# Fitting a helical minibinder to a cysteine methyltransferase

A tryptophan, the only one in the target chain, was the most distinctive residue of the site studied here. The target was a cysteine methyltransferase from the Terrabacteria group, possibly a single domain of it, and the design was a 94-residue minibinder.

Target sequence: MRAGRGDLPRSRRAARAQGASPSRDSPARGRAEAILERIRDIPPGHVQAYSDIDPHAPRLVGRILATTHEDVPWHRVVHADGSIPKGQRQRELLLREGVPMRGDRVDIDRARA

Starting binder sequence: DLLKLLEEVFLGRPYAALQFYNFIEEVVKDPKLFDEKIGEFLMGMAESGKISVEDATKIYNEMKKIFSKDKKAAEEFAKKFEKLEDIIYKKASQ

Backbone model:
């Protein structure tokens, strides 16, 4: 199995296909796509908090960002108090984009998209 | 050749390139994270159709050699990728 995914048994792939194509309308898939869309729309120089993106499930936003392979500006998502979850590299990117700062935190009231 | 392949993978994907650089730096500091950070990232890109399984496997194997050699080799690679990442980000900002 370490050699690649091409070794997966055909029966597992066939079982997935038996139920027809995967539904685009599953609630979990639709919510993840909505979250990613909101993140894509954050312009440079601005941020949003996890709770701005999904007020009912901010932890879900974090999990989606940790697992997604879509090219979205993940660095523009910060905590509601302006703290920067992914450390110095995220801070450097935000500063490069001109995000207003308050000490080592984002000035979120001014930066919020 | 590895950096050329990486450029092809990340051109037009500045945020993926930024995340990959972050994972590279984590693995420089803690080589035990290679499969968790680099390996999983590459396989996820292949699963999502962003790169072929063949290219993901080639990149994985070449980077594994570099990061298994010594910390200095890994640091030199990280510096080279950082320059590439910066170019990719600047091009995407046009």
């Amino acid at each position: 199995m370490r050699a690649g995914r091409g070794d997966l048994p055909r029966s597992r792939r066939a079982a997935r296909a038996q139920g027809a194509s995967p539904s685009r309308d599953s609630p979990a898939r639709g919510r993840a796509e909505a979250i990613l869309e909101r993140i894509r729309d954050i312009p440079p120089g601005h941020v949003q908090a996890y709770s701005d993106i999904d007020p009912h499930a901010p932890r879900l936003v974090g999990r989606i960002l940790a697992t997604t392979h879509e090219d979205v500006p993940w660095h523009r998502v910060v905590h509601a108090d302006g703290s920067i979850p992914k450390g110095q590299r995220q801070r450097e990117l935000l500063l490069r984009e001109g995000v207003p700062m308050r000490g080592d935190r984002v000035d979120i009231d001014r930066a919020r998209a | 050749d590895l950096l050329k392949l990486l450029e092809e993978v990340f051109l037009g994907r500045p945020y993926a390139a930024l995340q990959f650089y972050n994972f590279i730096e984590e693995v420089v500091k803690d080589p035990k994270l290679f499969d968790e950070k680099i390996g999983e990232f590459l396989m996820g890109m292949a699963e999502s159709g962003k790169i072929s399984v063949e290219d993901a496997t080639k990149i994985y194997n070449e980077m594994k050699k570099i990061f298994s050699k010594d910390k200095k080799a890994a640091e030199e690679f990280a510096k080279k990728f950082e320059k590439l990442e910066d170019i990719i980000y600047k091009k995407a900002s046009q």

Every structure and outcome below reflects how a predictive model saw the interface, and none came from a laboratory measurement. Each step made substitutions in the template, meaning the best design up to that point, and was compared with it. The first template was the starting binder, which could not be placed on the target with confidence.

## Binder helix 2 and the surface around target Trp74

The first step, Y15S, came out behind in the prediction. It replaced a large aromatic side chain in binder helix 2 with a small polar one, keeping a hydroxyl but giving up the ring. Neither version had a reliable placement, so the result could not be traced to a contact. The template stayed as it was.

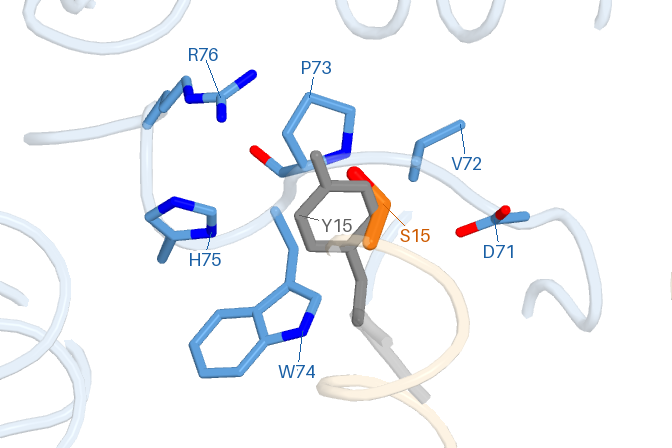
Y15S is shown beside target Asp71 through Arg76, with the old side chain in gray, the new one in orange and the target residues in blue. Throughout, dashed lines are the polar contacts of just the one model drawn; the text counts only contacts that most of the models share.

Y15V, at the same position, was predicted to impair binding. Valine is hydrophobic, but it is much shorter than tyrosine, and its branched shape is less suited to a helix. The binding geometry remained uncertain, leaving only the suggestion that a small side chain, polar or not, was a poor substitute. Binder Tyr15 was kept.

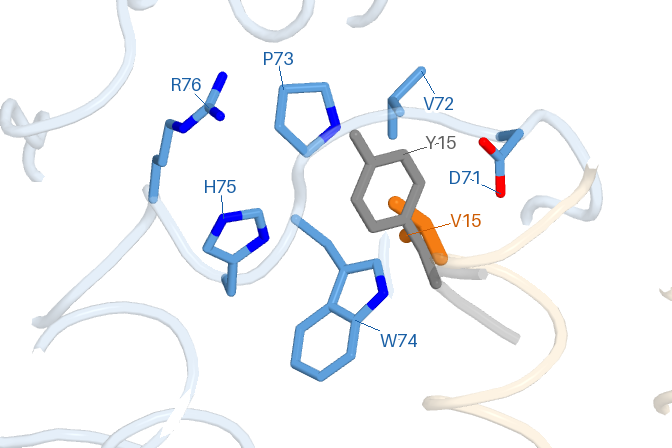
Y15V is shown with the target stretch from Asp71 to Arg76.

With P14H/Y89D, the modelled interaction got weaker. A rigid proline in binder helix 2 became histidine, while a tyrosine in helix 5 became a short, negatively charged aspartate. Without a trustworthy pose, neither substitution could be singled out, and both were dropped.

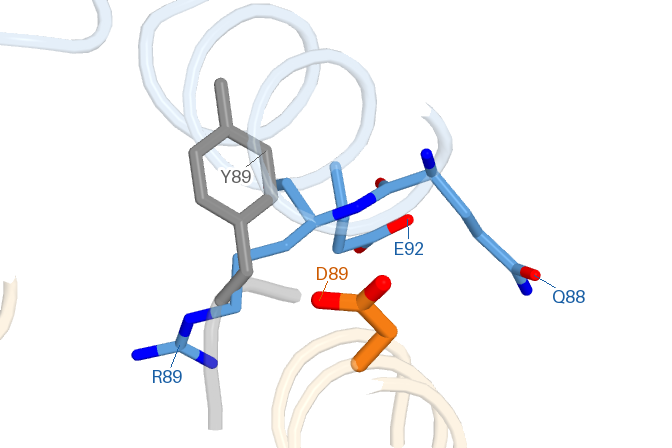
Y89D is shown near target Gln88, Arg89 and Glu92, with the old binder laid onto the new pose.

R13K/L18Y was predicted to be deleterious. The first substitution kept a positive charge in a binder loop, and the second put a bulkier, more polar side chain in place of a helix 2 leucine. The binder again found no dependable position, so contacts offered no explanation and the starting design remained the template.

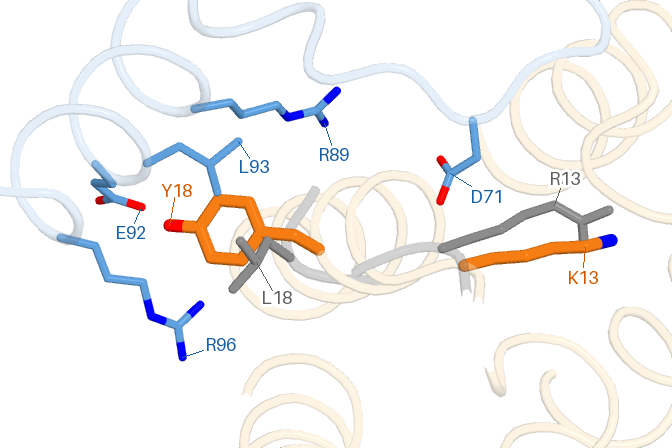
R13K/L18Y is shown with target Asp71, Arg89, Glu92, Leu93 and Arg96, the old binder superimposed on the new pose.

The next step, Y15K/E40S, fell behind the template in the prediction. It put a flexible cation in place of the helix 2 ring and removed an acid from binder helix 3. The pose was still unresolved. The outcome agreed with the earlier replacements of binder Tyr15, although E40S could also have contributed, and neither substitution was retained.

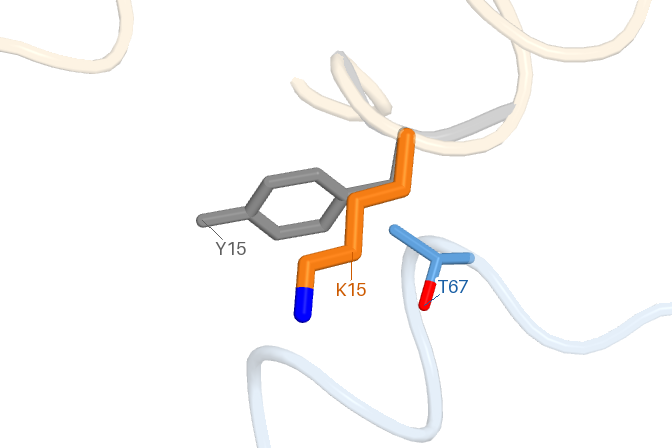
Y15K is shown near target Thr67, with the old binder overlaid on the new pose.

Q19N/M43E came out far ahead in the prediction and became the template. The binder now adopted a well-defined pose. Its Asn19, in helix 2, hydrogen-bonded to the backbone of target Leu65 and Thr68 and rested against target Trp74. Binder Glu43, in helix 3, made no persistent contact with the target.

Asparagine carries the same amide as glutamine on an arm one carbon shorter, which may have set it at a suitable distance from the target backbone with less flexibility to lose. The contacts pointed toward Q19N, but the two substitutions arrived together, so a benefit from replacing the methionine could not be excluded.

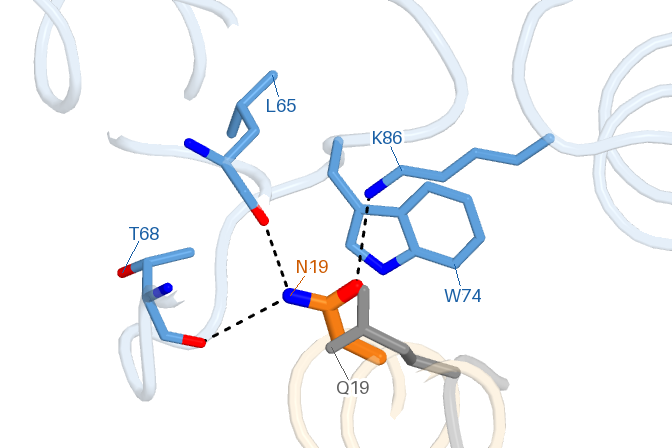
Q19N is shown among target Leu65, Thr68, Trp74 and Lys86.

Made on this new template, Y15F/E43G was predicted to be damaging. Binder Tyr15 had lain along target Asp71, Val72, Pro73 and His75, with backbone hydrogen bonds to Asp71 and Trp74. Phenylalanine preserved all of that but, lacking the hydroxyl, lost a hydrogen bond to target Arg76. Binder Gly43 only grazed target Leu8 and Arg16. Either the missing hydroxyl or glycine's tendency to loosen a helix could have explained the result, and the pair was discarded.

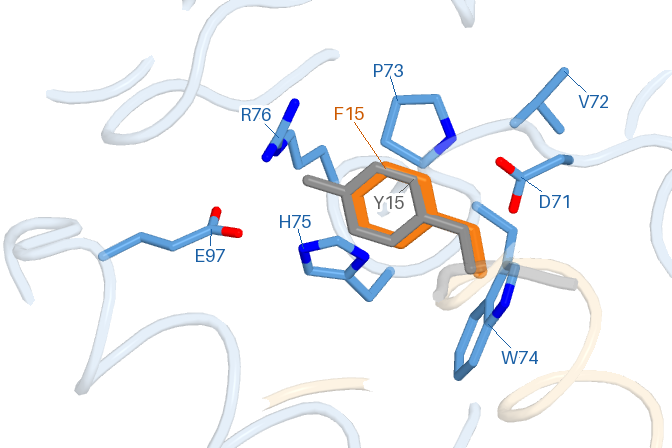
Y15F is shown with target Asp71 through Arg76 and Glu97.

## The flanks of the site, near target His69 and Arg96

K50I/D86I made the modelled interaction much weaker. In a binder loop, Lys50 had leaned on target His69 and formed a salt bridge with target Glu70. Isoleucine lost the charge pairing and hardly reached His69, although binder Ser48 gained a hydrogen bond to that histidine. In helix 5, binder Asp86 had lacked a regular partner, and Ile86 merely brushed target Arg89. The lost salt bridge was the most visible likely cause, though it was not tested alone. The template was unchanged.

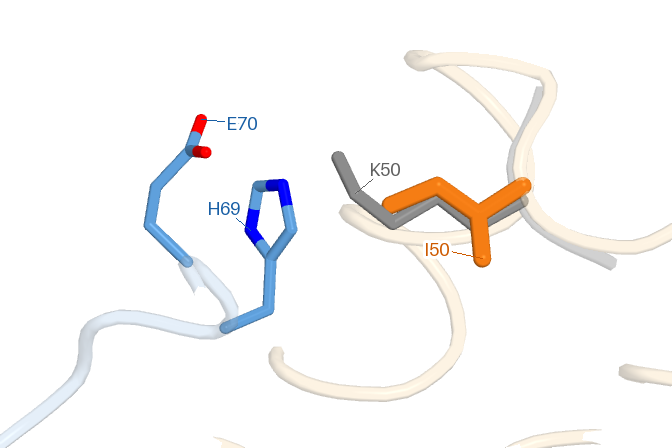
K50I is shown next to target His69 and Glu70.

D70S/D86E was predicted to be beneficial, and both substitutions were carried forward. Binder position 70, in a loop, had no lasting contact with the target as either aspartate or serine. At binder position 86, glutamate formed a salt bridge with target Arg96 that the shorter aspartate had not made. Extra reach was a plausible explanation, but its share could not be separated from that of D70S.

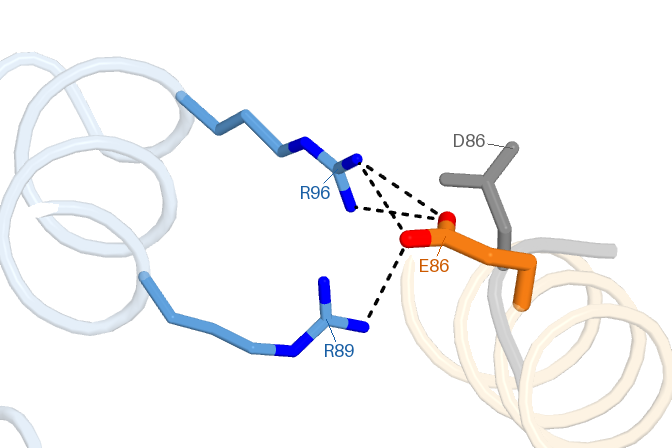
D86E is shown with target Arg89 and Arg96.

F23Y/F41S finished far behind in the prediction and was rejected. Binder Phe23, in helix 2, had covered target Ala66 and Thr67, while binder Phe41, in helix 3, had covered target Thr68 and His69. Neither replacement stayed in contact. The hydrogen bonds from binder Asn19 and Lys37 to the backbone of target Thr68 and Ala66, respectively, also disappeared, as did the packing of binder Ala16 against target Asp71.

New contacts did not make up the difference: binder Asn22 met target Arg89, binder Ser48 met target His69, and binder Glu85 paired with target Arg96. The phenylalanines had probably helped seat the binder closely enough for its polar groups to reach the target backbone, though their separate roles remained unknown.

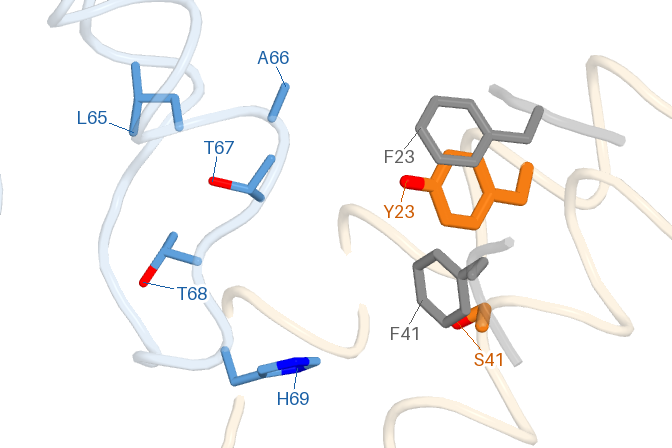
F23Y/F41S is shown along target Leu65 through His69.

E86M was predicted to improve binding and entered the template. The salt bridge from binder Glu86 to target Arg96 vanished, and methionine made only glancing contact with target Leu93 and Arg96. Binder Lys90 also ended up near target Arg96, a normally unfavorable meeting of positive charges.

These contacts did not explain the gain, but the step showed that the prediction did not depend on that salt bridge. A preference for a long, flexible side chain would fit glutamate and methionine faring better than aspartate and isoleucine, although only the methionine was introduced on its own.

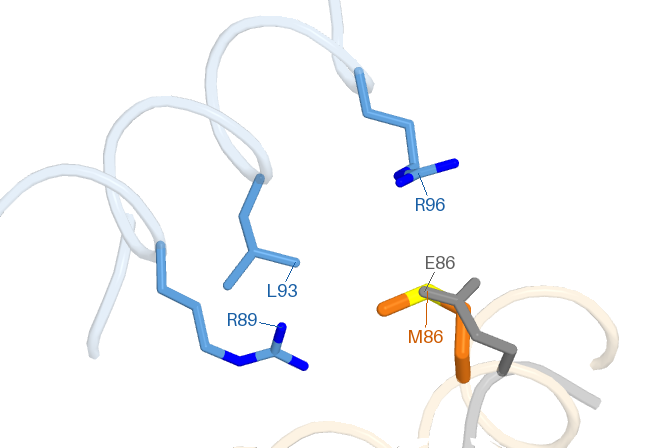
E86M is shown beside target Arg89, Leu93 and Arg96.

## The loop before binder helix 2 and the edge near target Arg89

L11E was predicted to be strongly deleterious. Neither leucine nor glutamate at this binder loop position held a contact with the target. Even so, binder Asn19 lost its hydrogen bond to the backbone of target Leu65, and binder Lys90 was no longer close to target Arg96. The effect was presumably indirect: the leucine may have supported the binder's own packing near helix 2 in a way that a charged side chain could not. The template kept Leu11.

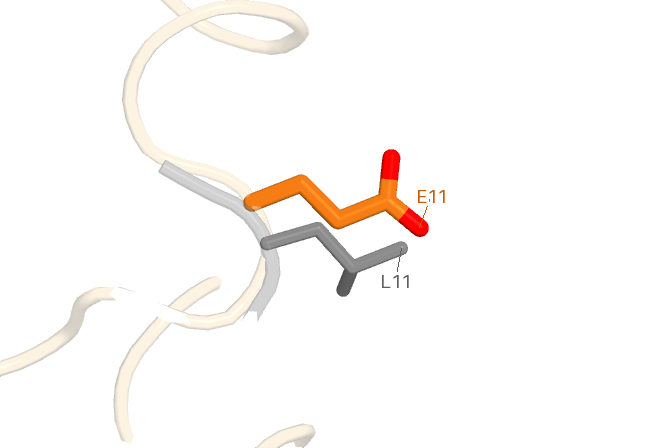
L11E is shown on the binder, with no target residue near enough to be drawn.

With Y21E/N61T, the modelled interaction became far weaker. Binder Tyr21, in helix 2, had lain against target Arg89, and glutamate kept that contact while adding a salt bridge. In helix 4, binder Asn61 had skimmed target Arg5, Gly6 and Asp7, whereas threonine found no stable partner. The pose shifted, separating binder Tyr60 from target Leu8 and binder Lys90 from target Arg96. The new charge pair apparently could not offset the altered fit, which either substitution might have caused. Both were left out.

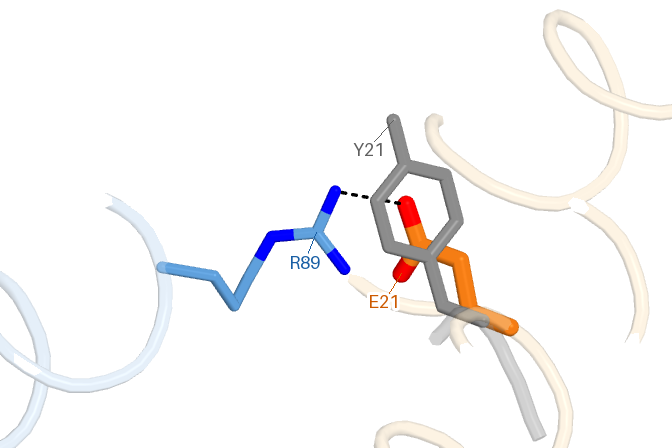
Y21E is shown with target Arg89.

## Binder helix 3, facing target His69 and the N-terminal segment

F41H was predicted to impair binding severely. Binder Phe41 had pressed against target Thr68 and His69. Histidine engaged only His69, through packing and through backbone and side-chain hydrogen bonds. Meanwhile, binder Asn19 lost its bonds to the backbone of target Leu65 and Thr68, and binder Phe23 came away from target Ala66, although binder Arg13 gained a bond to the backbone of target His69.

As in the step that placed serine here, a polar residue at binder position 41 went with disruption around Asn19. This suggested that the nonpolar ring supported the surrounding interface, a role worth more than new local hydrogen bonds. Phe41 stayed.

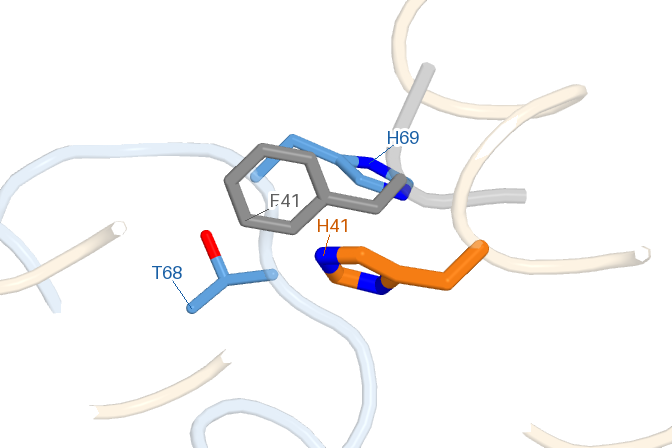
F41H is shown against target Thr68 and His69.

E43S was predicted to be neutral. In the current template, binder Glu43 rested against target Arg12. Serine instead made faint contact with target Leu8, Pro9 and Ser11, and binder Ser48 gained a hydrogen bond to target His69. Neither the length nor the charge of glutamate therefore seemed essential here, but with no advantage to the swap, the template was retained.

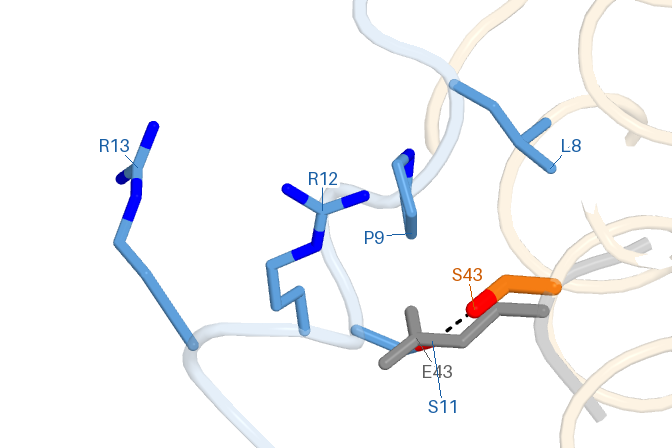
E43S is shown near target Leu8, Pro9, Ser11, Arg12 and Arg13.

Y21H/E43H was predicted to be tolerated, coming out about level with the template. Binder His21 kept the tyrosine's packing against target Arg89 and added a hydrogen bond to it. Binder His43 exchanged the contact with target Arg12 for a light touch on target Pro9 and Ser11. A flat ring can lie against arginine's planar charged group, which may be why histidine could stand in for tyrosine, although the two substitutions might also have offset each other. Neither was adopted.

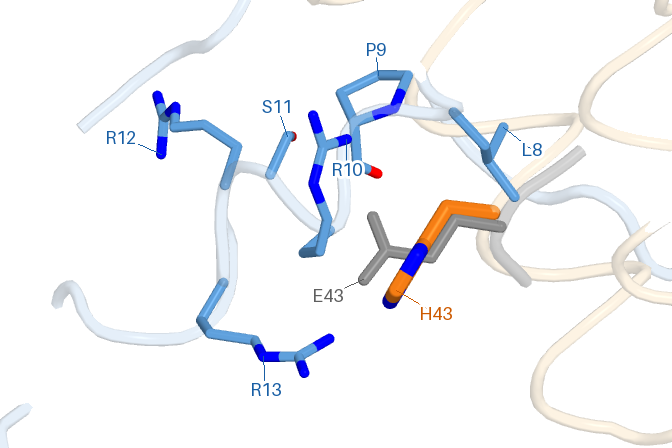
E43H is shown with target Leu8 through Arg13.

## The interface as a whole

The best design was the template reached with E86M. It differed from the start by Q19N/M43E/D70S/D86M, came out far ahead of it in the prediction, and had a confidently modelled interface.

Final binder sequence: DLLKLLEEVFLGRPYAALNFYNFIEEVVKDPKLFDEKIGEFLEGMAESGKISVEDATKIYNEMKKIFSKSKKAAEEFAKKFEKLEMIIYKKASQ

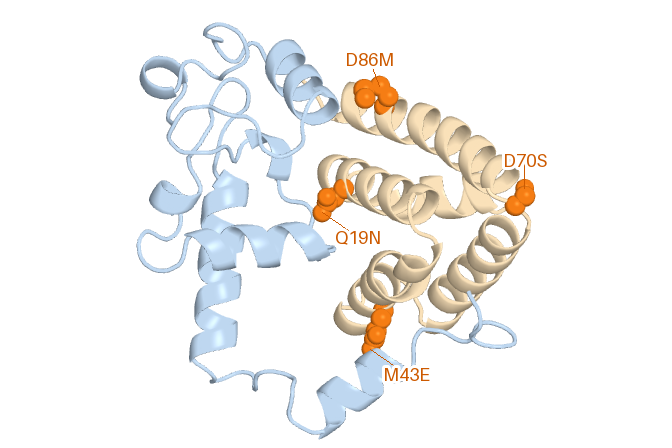
The whole final complex is shown with the target in pale blue, the binder in pale orange and the side chains that differ from the start as orange spheres.

For this target, the predictions favored a binder that fitted closely along target Leu65 through Arg76. On binder helix 2, that meant a tyrosine at position 15, offering a ring for packing and a hydroxyl for target Arg76, and a short amide at position 19, reaching the target backbone beside Trp74. Nonpolar rings at binder positions 23 and 41 covered target Ala66 through His69, with the more direct evidence for Phe41.

Around that center, the favored designs had a lysine at binder position 50 opposite target Glu70 and a ring at position 21 against target Arg89, although both were tested only alongside other substitutions. Methionine was preferred to glutamate at binder position 86, and the nearby binder Tyr89 lay against target Leu93, Arg96 and Glu97. Binder position 43 accepted several polar side chains.

The predictions argued against shrinking binder Tyr15, making Phe41 polar, or putting an acid in place of Leu11, even though that leucine had no steady hold on the target. They also disfavored gaining a hydrogen bond or salt bridge at the cost of the existing pose or of the bonds between binder Asn19 and the target backbone.